The target is an acetyltransferase domain containing protein.

Target sequence: MKIIDASLVEIIDRCRELIDSAMSEAGLPNRRAVPDRSIYRILSEGTDSFGLIVEDQGKPIGFASVFVFTHQHSGETFAQNDAIYLAPEYRNTSIGGRLAVLAERKAIEAGAKFFLWDVPEDSPLAKALKKRVQGRKHLLFFKEL

Starting antibody Fv, numbered sequentially along each chain: VH: QVQLTESGPGLVAPSQSLSITCTVSGFSLTKYGVHWVRQPPGKGLEWLVVIEHDGKTYYNSALKSRLSISKDNSKSQVFLKMNSLQTDDTAMYYCARLPVKYYWGQGTTLTVSS VL: DIELTQSPATLSVTPGDSVSLSCRASQSIDIDLHWYQQKSHESPRLLIKYAELLQSGIPSRFSGSGSGTDFTLSINSVETEDFGMYFCQQSYTSTLTFGGGTKLEIK

This is the structural model for those sequences.
């Protein structure tokens, strides 16, 4: 398996099936997972965004997308995952942890002082972060109106 | 576009001092540090020194007593000085943003010869 | 300062062979190990960051692995344009270091 540096547009173009799977798994079954390529192009031009793609024999099996921004309240530079996803059959491997560590390294390169991880509470990555991170934890409630 | 360009004396006598300048464009020295790296003919790369965005400096410990680095943020210039040159200081000298993808200067050759 | 030891010093191969280059650190550097290619009369070209992150535009025949003290650059089916020098470099500390290099040459 290989981890590859990628743009957000490359993720949209190459990882369509994975994006659909991630959206379905997140409990939005009545919506087509169609991220707007033009919006992501505009967002990546206005930020120090970056992406990572995980391949198995040339086939994408995971990805991470990260935005880097200046937080309006502190003036500090933050990174936050826009998305992070790994196909279920690869979650019993080290690849998810390696992907997260590389995302943090790339964020440091982009000048981020902090990383905000936004992941499902019951996910394998959330469990790994709970063991490794000594930072602040916040609850995010998703409510459909 | 990011660009780094070295300029230096080319030929220097032993025991003299080296002064070389790195001029940068496409980024601010207040946001990124600049490194100096040298390569003797036919040999490997040797990291020398960095000046970071905030002015903090770190030196190769074996060469620290002979090196100094400074910058002028408004002129987008970084200055390397190396004292007590010897013939084995003959090398290509590069400035670079490291470990950033291919933001290396073309290098400037220094020959130390009597 | 952290020493990086590259082996072998020279690797002679025929195009189409697969090869592995080694870089060993004098202490753990986590994943903060990067690989460069340098062809004659050129500045170094970054291939891989952080042990395994393949850079954009680098052929997929290149791959990296390792963490801690032992790192490997692999080239699957060497092509004629791959001959040259390969250097590892650590960024774990503020005092960066390079390995001594491995020369990949035609047999």
């Amino acid at each position: 398996m290989k981890i590859i540096d990628a743009s957000l547009v490359e993720i949209i173009d190459r990882c369509r099936e994975l994006i659909d799977s991630a959206m379905s798994e997140a409990g939005l079954p009545n919506r087509r997972a169609v991220p707007d390529r033009s919006i992501y192009r505009i967002l990546s031009e206005g930020t120090d965004s970056f992406g990572l793609i995980v391949e198995d024999q040339g086939k994408p099996i995971g990805f991470a997308s990260v935005f880097v921004f200046t937080h309006q309240h502190s003036g500090e530079t933050f990174a936050q995952n826009d998305a992070i996803y790994l196909a279920p059959e690869y979650r019993n491997t080290s690849i998810g942890g390696r992907l997260a560590v590389l995302a943090e390294r790339k964020a440091i390169e982009a000048g981020a002082k902090f990383f905000l991880w936004d992941v499902p509470e019951d996910s394998p990555l959330a469990k790994a972060l709970k063991k490794r991170v000594q930072g602040r934890k916040h609850l995010l409630f998703f409510k459909e109106l | 576009q990011v660009q780094l360009t070295e300029s230096g004396p080319g030929l220097v006598a032993p025991s003299q001092s080296l002064s070389i300048t790195c001029t940068v464009s496409g980024f601010s020295l207040t946001k990124y540090g600049v490194h100096w790296v040298r390569q003797p003919p036919g040999k490997g790369l040797e990291w020398l020194v960095v000046i970071e965005h905030d002015g903090k400096t770190y030196y190769n410990s074996a060469l620290k007593s002979r090196l100094s680095i400074s910058k002028d943020n408004s002129k987008s210039q970084v200055f390397l000085k190396m004292n007590s040159l010897q013939t084995d200081d003959t090398a290509m000298y590069y400035c670079a943003r490291l470990p950033v993808k291919y933001y290396w200067g073309q290098g400037t050759t220094l020959t130390v010869s009597s | 300062d952290i020493e990086l030891t590259q082996s072998p010093a020279t690797l002679s191969v025929t195009p189409g062979d697969s090869v592995s280059l080694s870089c060993r650190a004098s202490q753990s550097i986590d994943i903060d190990l990067h690989w460069y290619q340098q062809k004659s009369h050129e500045s170094p070209r970054l291939l891989i960051k952080y042990a395994e992150l393949l850079q954009s535009g680098i052929p997929s025949r290149f791959s990296g692995s390792g963490s801690g003290t032992d790192f490997t650059l692999s080239i699957n089916s060497v092509e004629t344009e791959d001959f040259g020098m390969y250097f590892c470099q650590q960024s774990y500390t503020s005092t960066l270091t390079f390995g001594g290099g491995t020369k990949l040459e035609i047999k």

All structures and binding changes here come from computation, not from measurement.

## Round 1

Heavy V100→M / light L54→D / light S56→I is predicted to stabilize the complex and becomes the incumbent. In CDR-H3, heavy M100 packs against target E109, where valine made no steady contact. In CDR-L2, light D54 keeps the backbone hydrogen bonds to target strand residues I3 and D5 and adds a salt bridge to target K2. Light I56 rests on target D5 and A6, where serine only grazed D5. Light F62 also gains a backbone hydrogen bond to target K2. No single mutation can be credited.

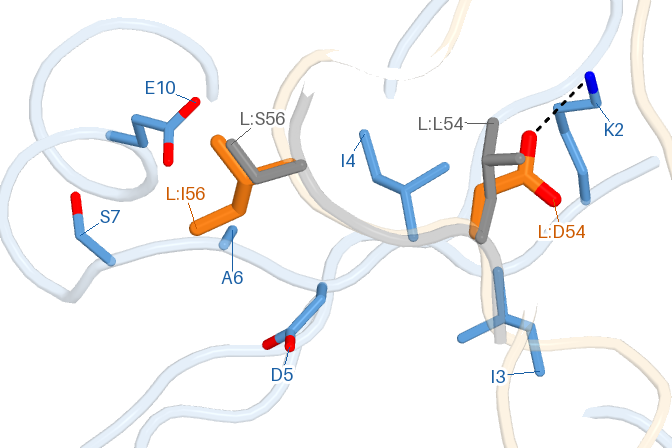
Light L54→D and S56→I near target K2, D5 and A6, with old side chains gray, new ones orange and target residues blue. Dashes in these pictures mark polar contacts in a single prediction; the discussion ignores those that don't recur across predictions.

## Round 2

With heavy P99→T alone, predicted affinity rises, and the mutation is carried forward. The proline had no steady target contact, whereas threonine packs against target E109 and neighboring heavy M100 gains a backbone hydrogen bond to it. Light K49 and Y50 give up their packing on that glutamate. Removing proline's constraint may let CDR-H3 settle against the target helix.

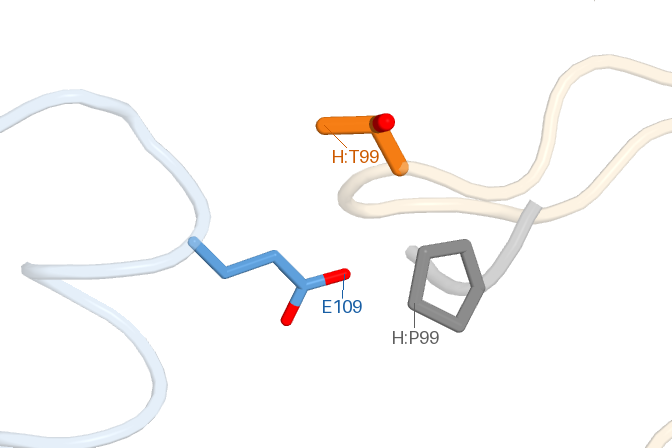
Heavy P99→T beside target E109, with the old binder laid onto the new pose.

## Round 3

Light L53→Y is predicted to destabilize the complex severely. The CDR-L2 leucine nestles among target I3, I4, D5, L52, L102 and K106, a largely hydrophobic pocket between strands and a helix. The tyrosine variant cannot be placed reliably, so its contacts are unknown, but the ring is plausibly too bulky.

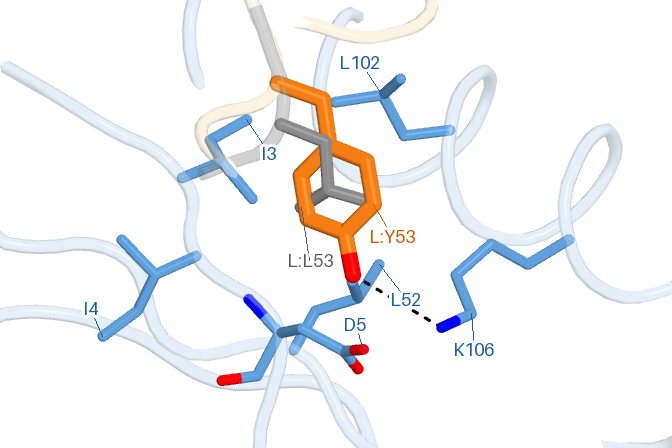
Light L53→Y among target I3, L52, L102 and K106.

## Round 4

Predicted affinity is higher with heavy H53→K / heavy T57→E / light I56→S, making this the incumbent. The restored light S56 trades packing on target D5 and A6 for a hydrogen bond to target E10. Heavy Y32 and M100 now pack against target loop residue D48, and the tyrosine also hydrogen-bonds to it. Neither heavy-chain site, both in CDR-H2, touches the target steadily before or after, so contacts do not explain their part, if any.

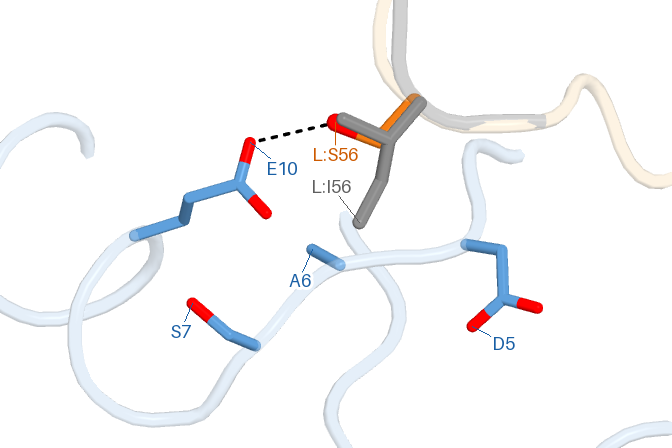
Light I56→S near target D5, A6 and E10.

## Round 5

Light D54→L leaves predicted affinity essentially unchanged, and the incumbent keeps its aspartate. The salt bridge to target K2 disappears, as does light F62's hydrogen bond there. Leucine still packs on target I4 and retains the backbone bonds to I3 and D5, suggesting that the salt bridge adds little.

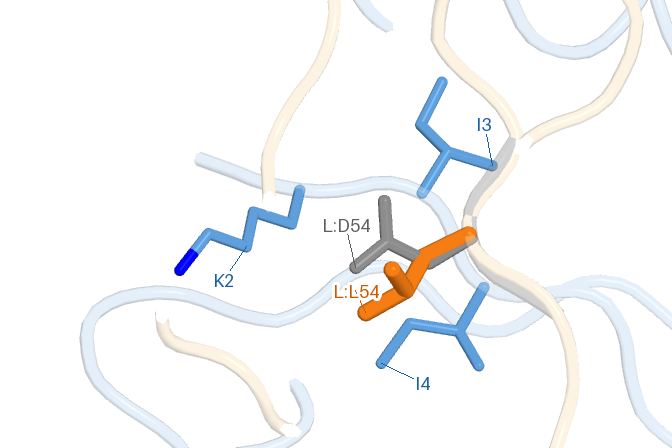
Light D54→L beside target K2, I3 and I4.

## Round 6

Predicted affinity falls with heavy L98→V / light D54→R / light Q55→I, and the incumbent stays. Light R54 preserves the backbone bonds but forms its salt bridge with target E55 instead of K2. Light I55 only brushes target D5, where glutamine packed, and heavy 98 remains marginal to target E109. Although heavy Y102 gains a hydrogen bond to that glutamate, heavy M100 stops packing on it, and heavy Y32 and M100 both lose packing on target D48. This looser fit may explain the drop.

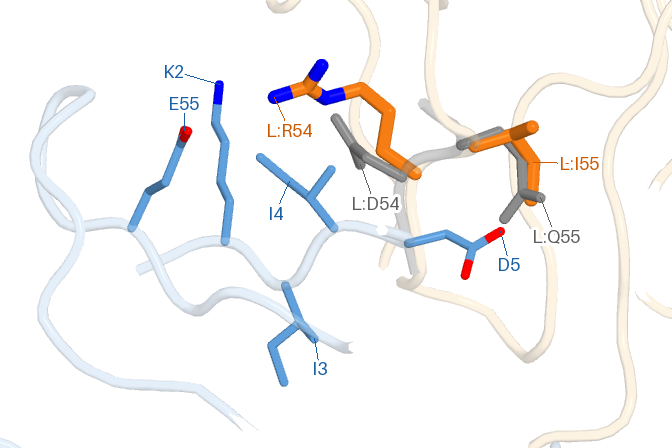
Light D54→R and Q55→I near target K2, D5 and E55.

## Round 7

Light D30→E / light Y50→F / light L53→V lowers predicted affinity and is dropped. Light E30 maintains the CDR-L1 salt bridge to target R105. Light F50 still lies along the target helix but lacks the hydroxyl that bonded to E109. The shorter light V53 no longer reaches target L52 or K106, and heavy-chain packing on target D48 is lost too. Conservative substitutions can evidently still remove contacts.

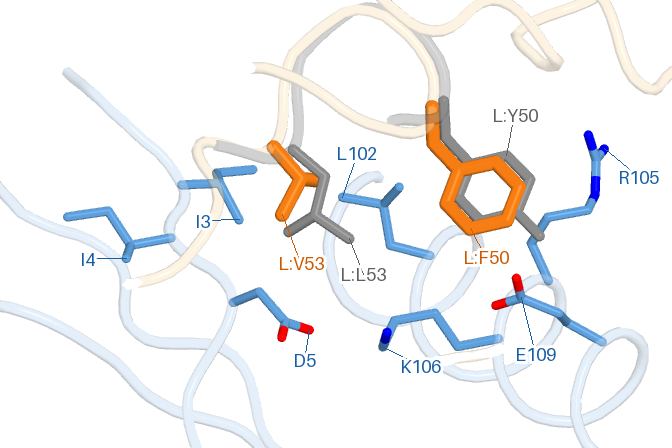
Light L53→V and Y50→F against target L102, R105, K106 and E109.

## Round 8

A large fall in predicted affinity follows heavy Y102→K / light Y50→G / light S56→Y, which is discarded. No trustworthy structure emerges. In the incumbent, heavy Y102 only skims target E109, light S56 bonds to target E10, and light Y50 covers target L102, R105 and K106 while bonding to E109. Losing that last ring is a plausible cause, though it is not isolated.

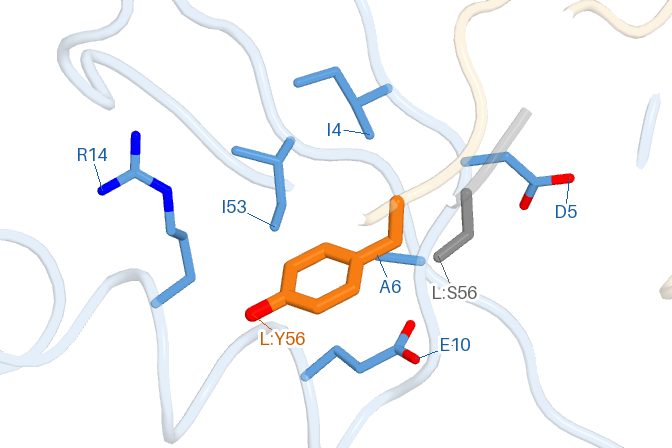
Light S56→Y near target D5, A6, E10 and R14.

## Round 9

Heavy Y32→A / light D32→S / light Q55→K is predicted to destabilize the complex greatly and is not kept. Its binding geometry is uncertain. The replaced side chains supplied, respectively, a hydrogen bond and packing to target D48, a salt bridge to target R105 and packing on target D5. Alanine cannot donate that hydrogen bond, and serine has no charge to offer the arginine.

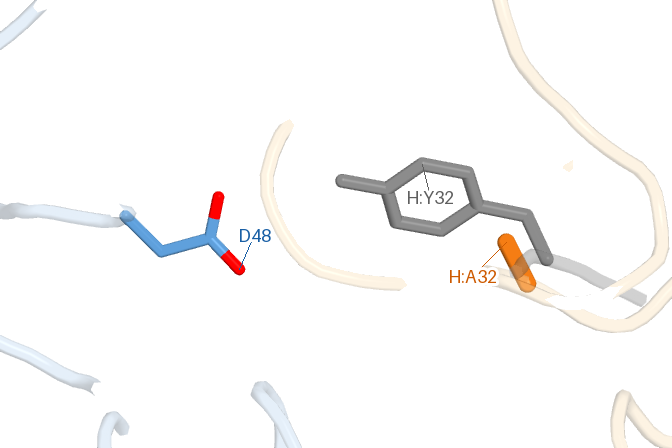
Heavy Y32→A beside target D48.

## Round 10

Predicted affinity holds about level with heavy L98→I / light E52→Q / light S56→A, so the incumbent stands. Light Q52 replaces the salt bridge to target R98 with a hydrogen bond and still packs on target L102. Light A56 loses the bond to target E10, while light Q55 gains one to target D5. Heavy I98 loses an already faint contact with target E109. The charge at light 52 and the hydroxyl at light 56 appear dispensable, unless the new bond compensates.

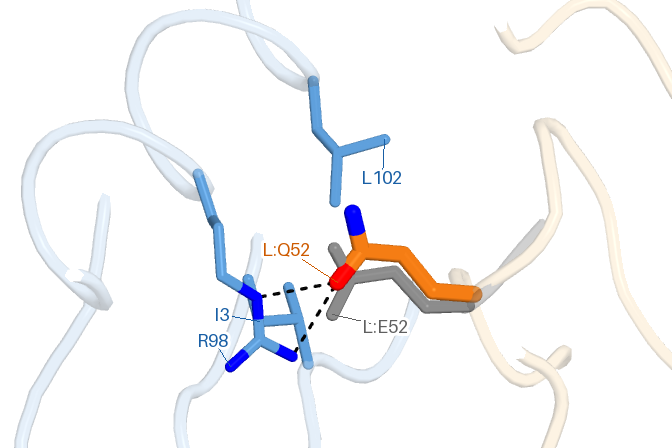
Light E52→Q near target I3, R98 and L102.

## Round 11

For heavy Y32→V / heavy M100→R / light Y50→Q, predicted affinity is far lower, and the set is rejected. Heavy R100 forms a salt bridge with target D48 and retains its contacts with target E109 and A110. However, heavy V32 loses the tyrosine's hold on target D48, and light Q50 loses both packing on target K106 and the bond to E109. The new charge pair may be poor compensation for the missing aromatic rings.

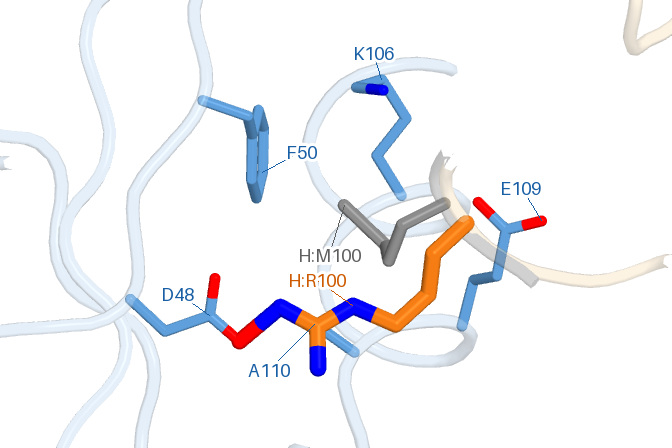
Heavy M100→R near target D48, E109 and A110.

## Round 12

Heavy T99→Y / light I31→L / light L53→T sends predicted affinity steeply down, leaving the incumbent in place. Without a dependable model, explanations rest on the old contacts. Tyrosine may crowd the spot where heavy T99 met target E109, and leucine reshapes the side chain that packed on target R105. At light 53, a small polar threonine seems ill suited to the hydrophobic pocket.

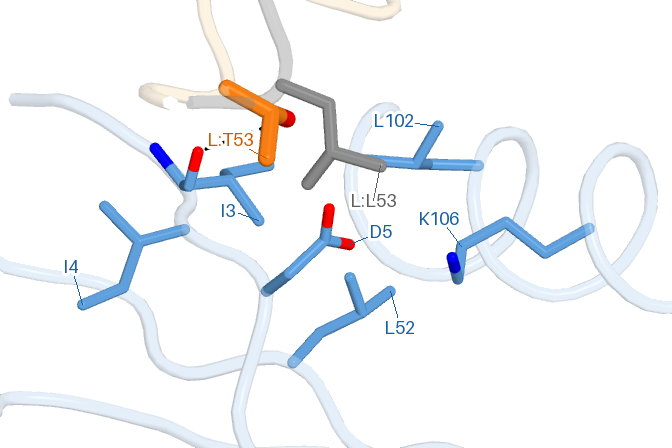
Light L53→T among target I3, L52, L102 and K106.

## Round 13

Heavy Y32→H / light I31→L / light K49→H is predicted to be strongly destabilizing and is set aside. Heavy H32 loses steady contact with target D48, and light L31 merely grazes target V101 and R105 where isoleucine packed on the arginine. In the framework, light H49 removes a like-charge approach to target K106 but sacrifices the salt bridge to E109. Light Y50 shifts its packing from target K106 to E109, and light L53 comes off target L102. The losses apparently outweigh any relief of repulsion.

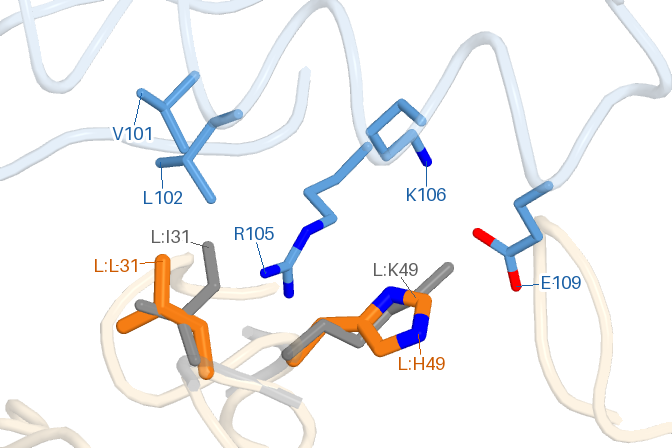
Light I31→L and K49→H along target V101, R105, K106 and E109.

## Round 14

Predicted affinity falls sharply with heavy Y32→G / heavy Y102→S / light E52→D, so none is retained. The model cannot settle on a convincing arrangement. Glycine removes the side chain that held target D48, and serine replaces a ring marginal to target E109. Aspartate keeps the charge at light 52 but may be too short to reach target R98 and L102.

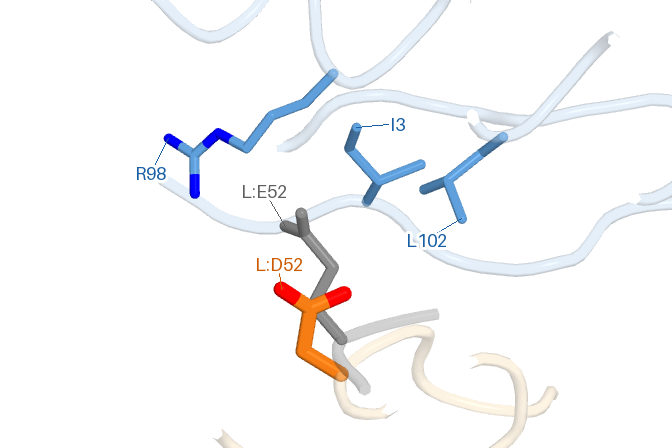
Light E52→D near target I3, R98 and L102.

## Round 15

Heavy K53→N / light D30→E / light K49→H has lower predicted affinity than the incumbent, which remains. Heavy 53 stays clear of the target, light E30 still pairs with target R105, and heavy K31 gains a salt bridge to target D48. As in round 13, light H49 forfeits the bridge to target E109 and nearby packing loosens: light Y50 leaves target K106, and light E52 and L53 leave target L102. The repetition suggests that the lysine helps seat CDR-L2.

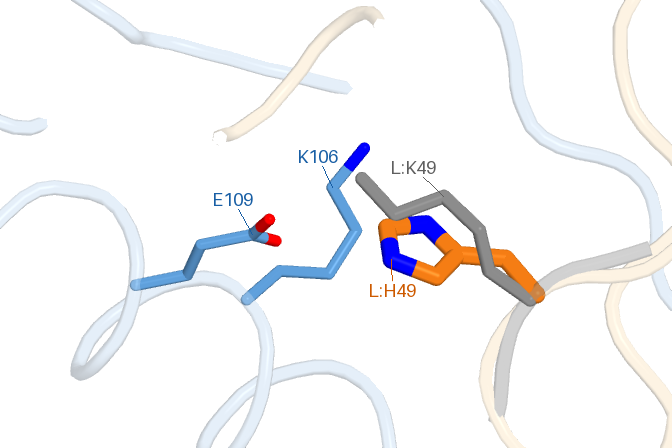
Light K49→H beside target K106 and E109.

## Round 16

With heavy M100→I / light L53→V / light D54→L, predicted affinity is much lower, and the incumbent is kept. Heavy I100 retains its backbone bond to target E109 and packing on A110, but loses methionine's packing on D48 and E109. Light V53 again falls short of target L52 and K106. Light L54 drops the bridge to target K2, which was neutral alone in round 5, so the shorter side chains at heavy 100 and light 53 are the likelier causes.

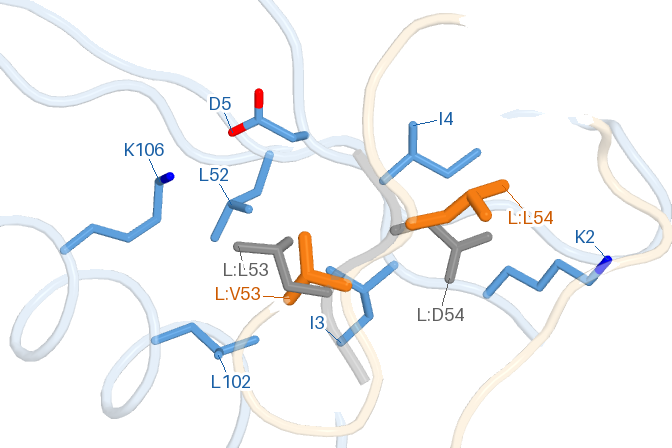
Light L53→V and D54→L near target K2, I4, L52 and K106.

## Final design

The best design is the incumbent from round 4, with a confidently modelled interface and far higher predicted affinity than the start. It carries heavy H53→K / heavy T57→E / heavy P99→T / heavy V100→M / light L54→D.

Final sequences: VH: QVQLTESGPGLVAPSQSLSITCTVSGFSLTKYGVHWVRQPPGKGLEWLVVIEKDGKEYYNSALKSRLSISKDNSKSQVFLKMNSLQTDDTAMYYCARLTMKYYWGQGTTLTVSS VL: DIELTQSPATLSVTPGDSVSLSCRASQSIDIDLHWYQQKSHESPRLLIKYAELDQSGIPSRFSGSGSGTDFTLSINSVETEDFGMYFCQQSYTSTLTFGGGTKLEIK

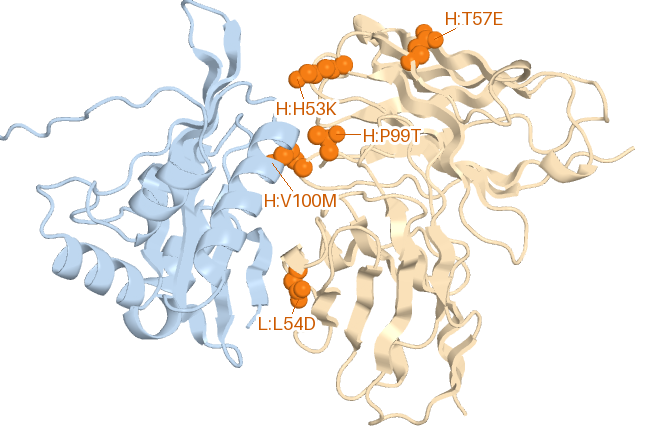
The whole final complex, with the target pale blue, the binder pale orange and side chains that differ from the start as orange spheres.

## What the target wants

The predictions favor a CDR-L2 that pairs with the backbone of target I3 and D5 and fills the adjoining pocket with leucine at light 53. Along the target helix, they favor tyrosine at light 50, lysine at light 49 for target E109, and acidic light 30 and 32 with isoleucine at light 31 around target R105. On the heavy chain, they favor threonine over proline at 99, a long, flexible methionine at 100 spanning target D48, E109 and A110, and tyrosine at 32 for target D48.

Light 54 tolerates leucine or aspartate, and light 52 appears to accept glutamine. The predictions argue against tyrosine at light 53 and, on evidence from combined mutations only, against shrinking that leucine, replacing heavy Y32 or light Y50, or giving up the light K49 salt bridge.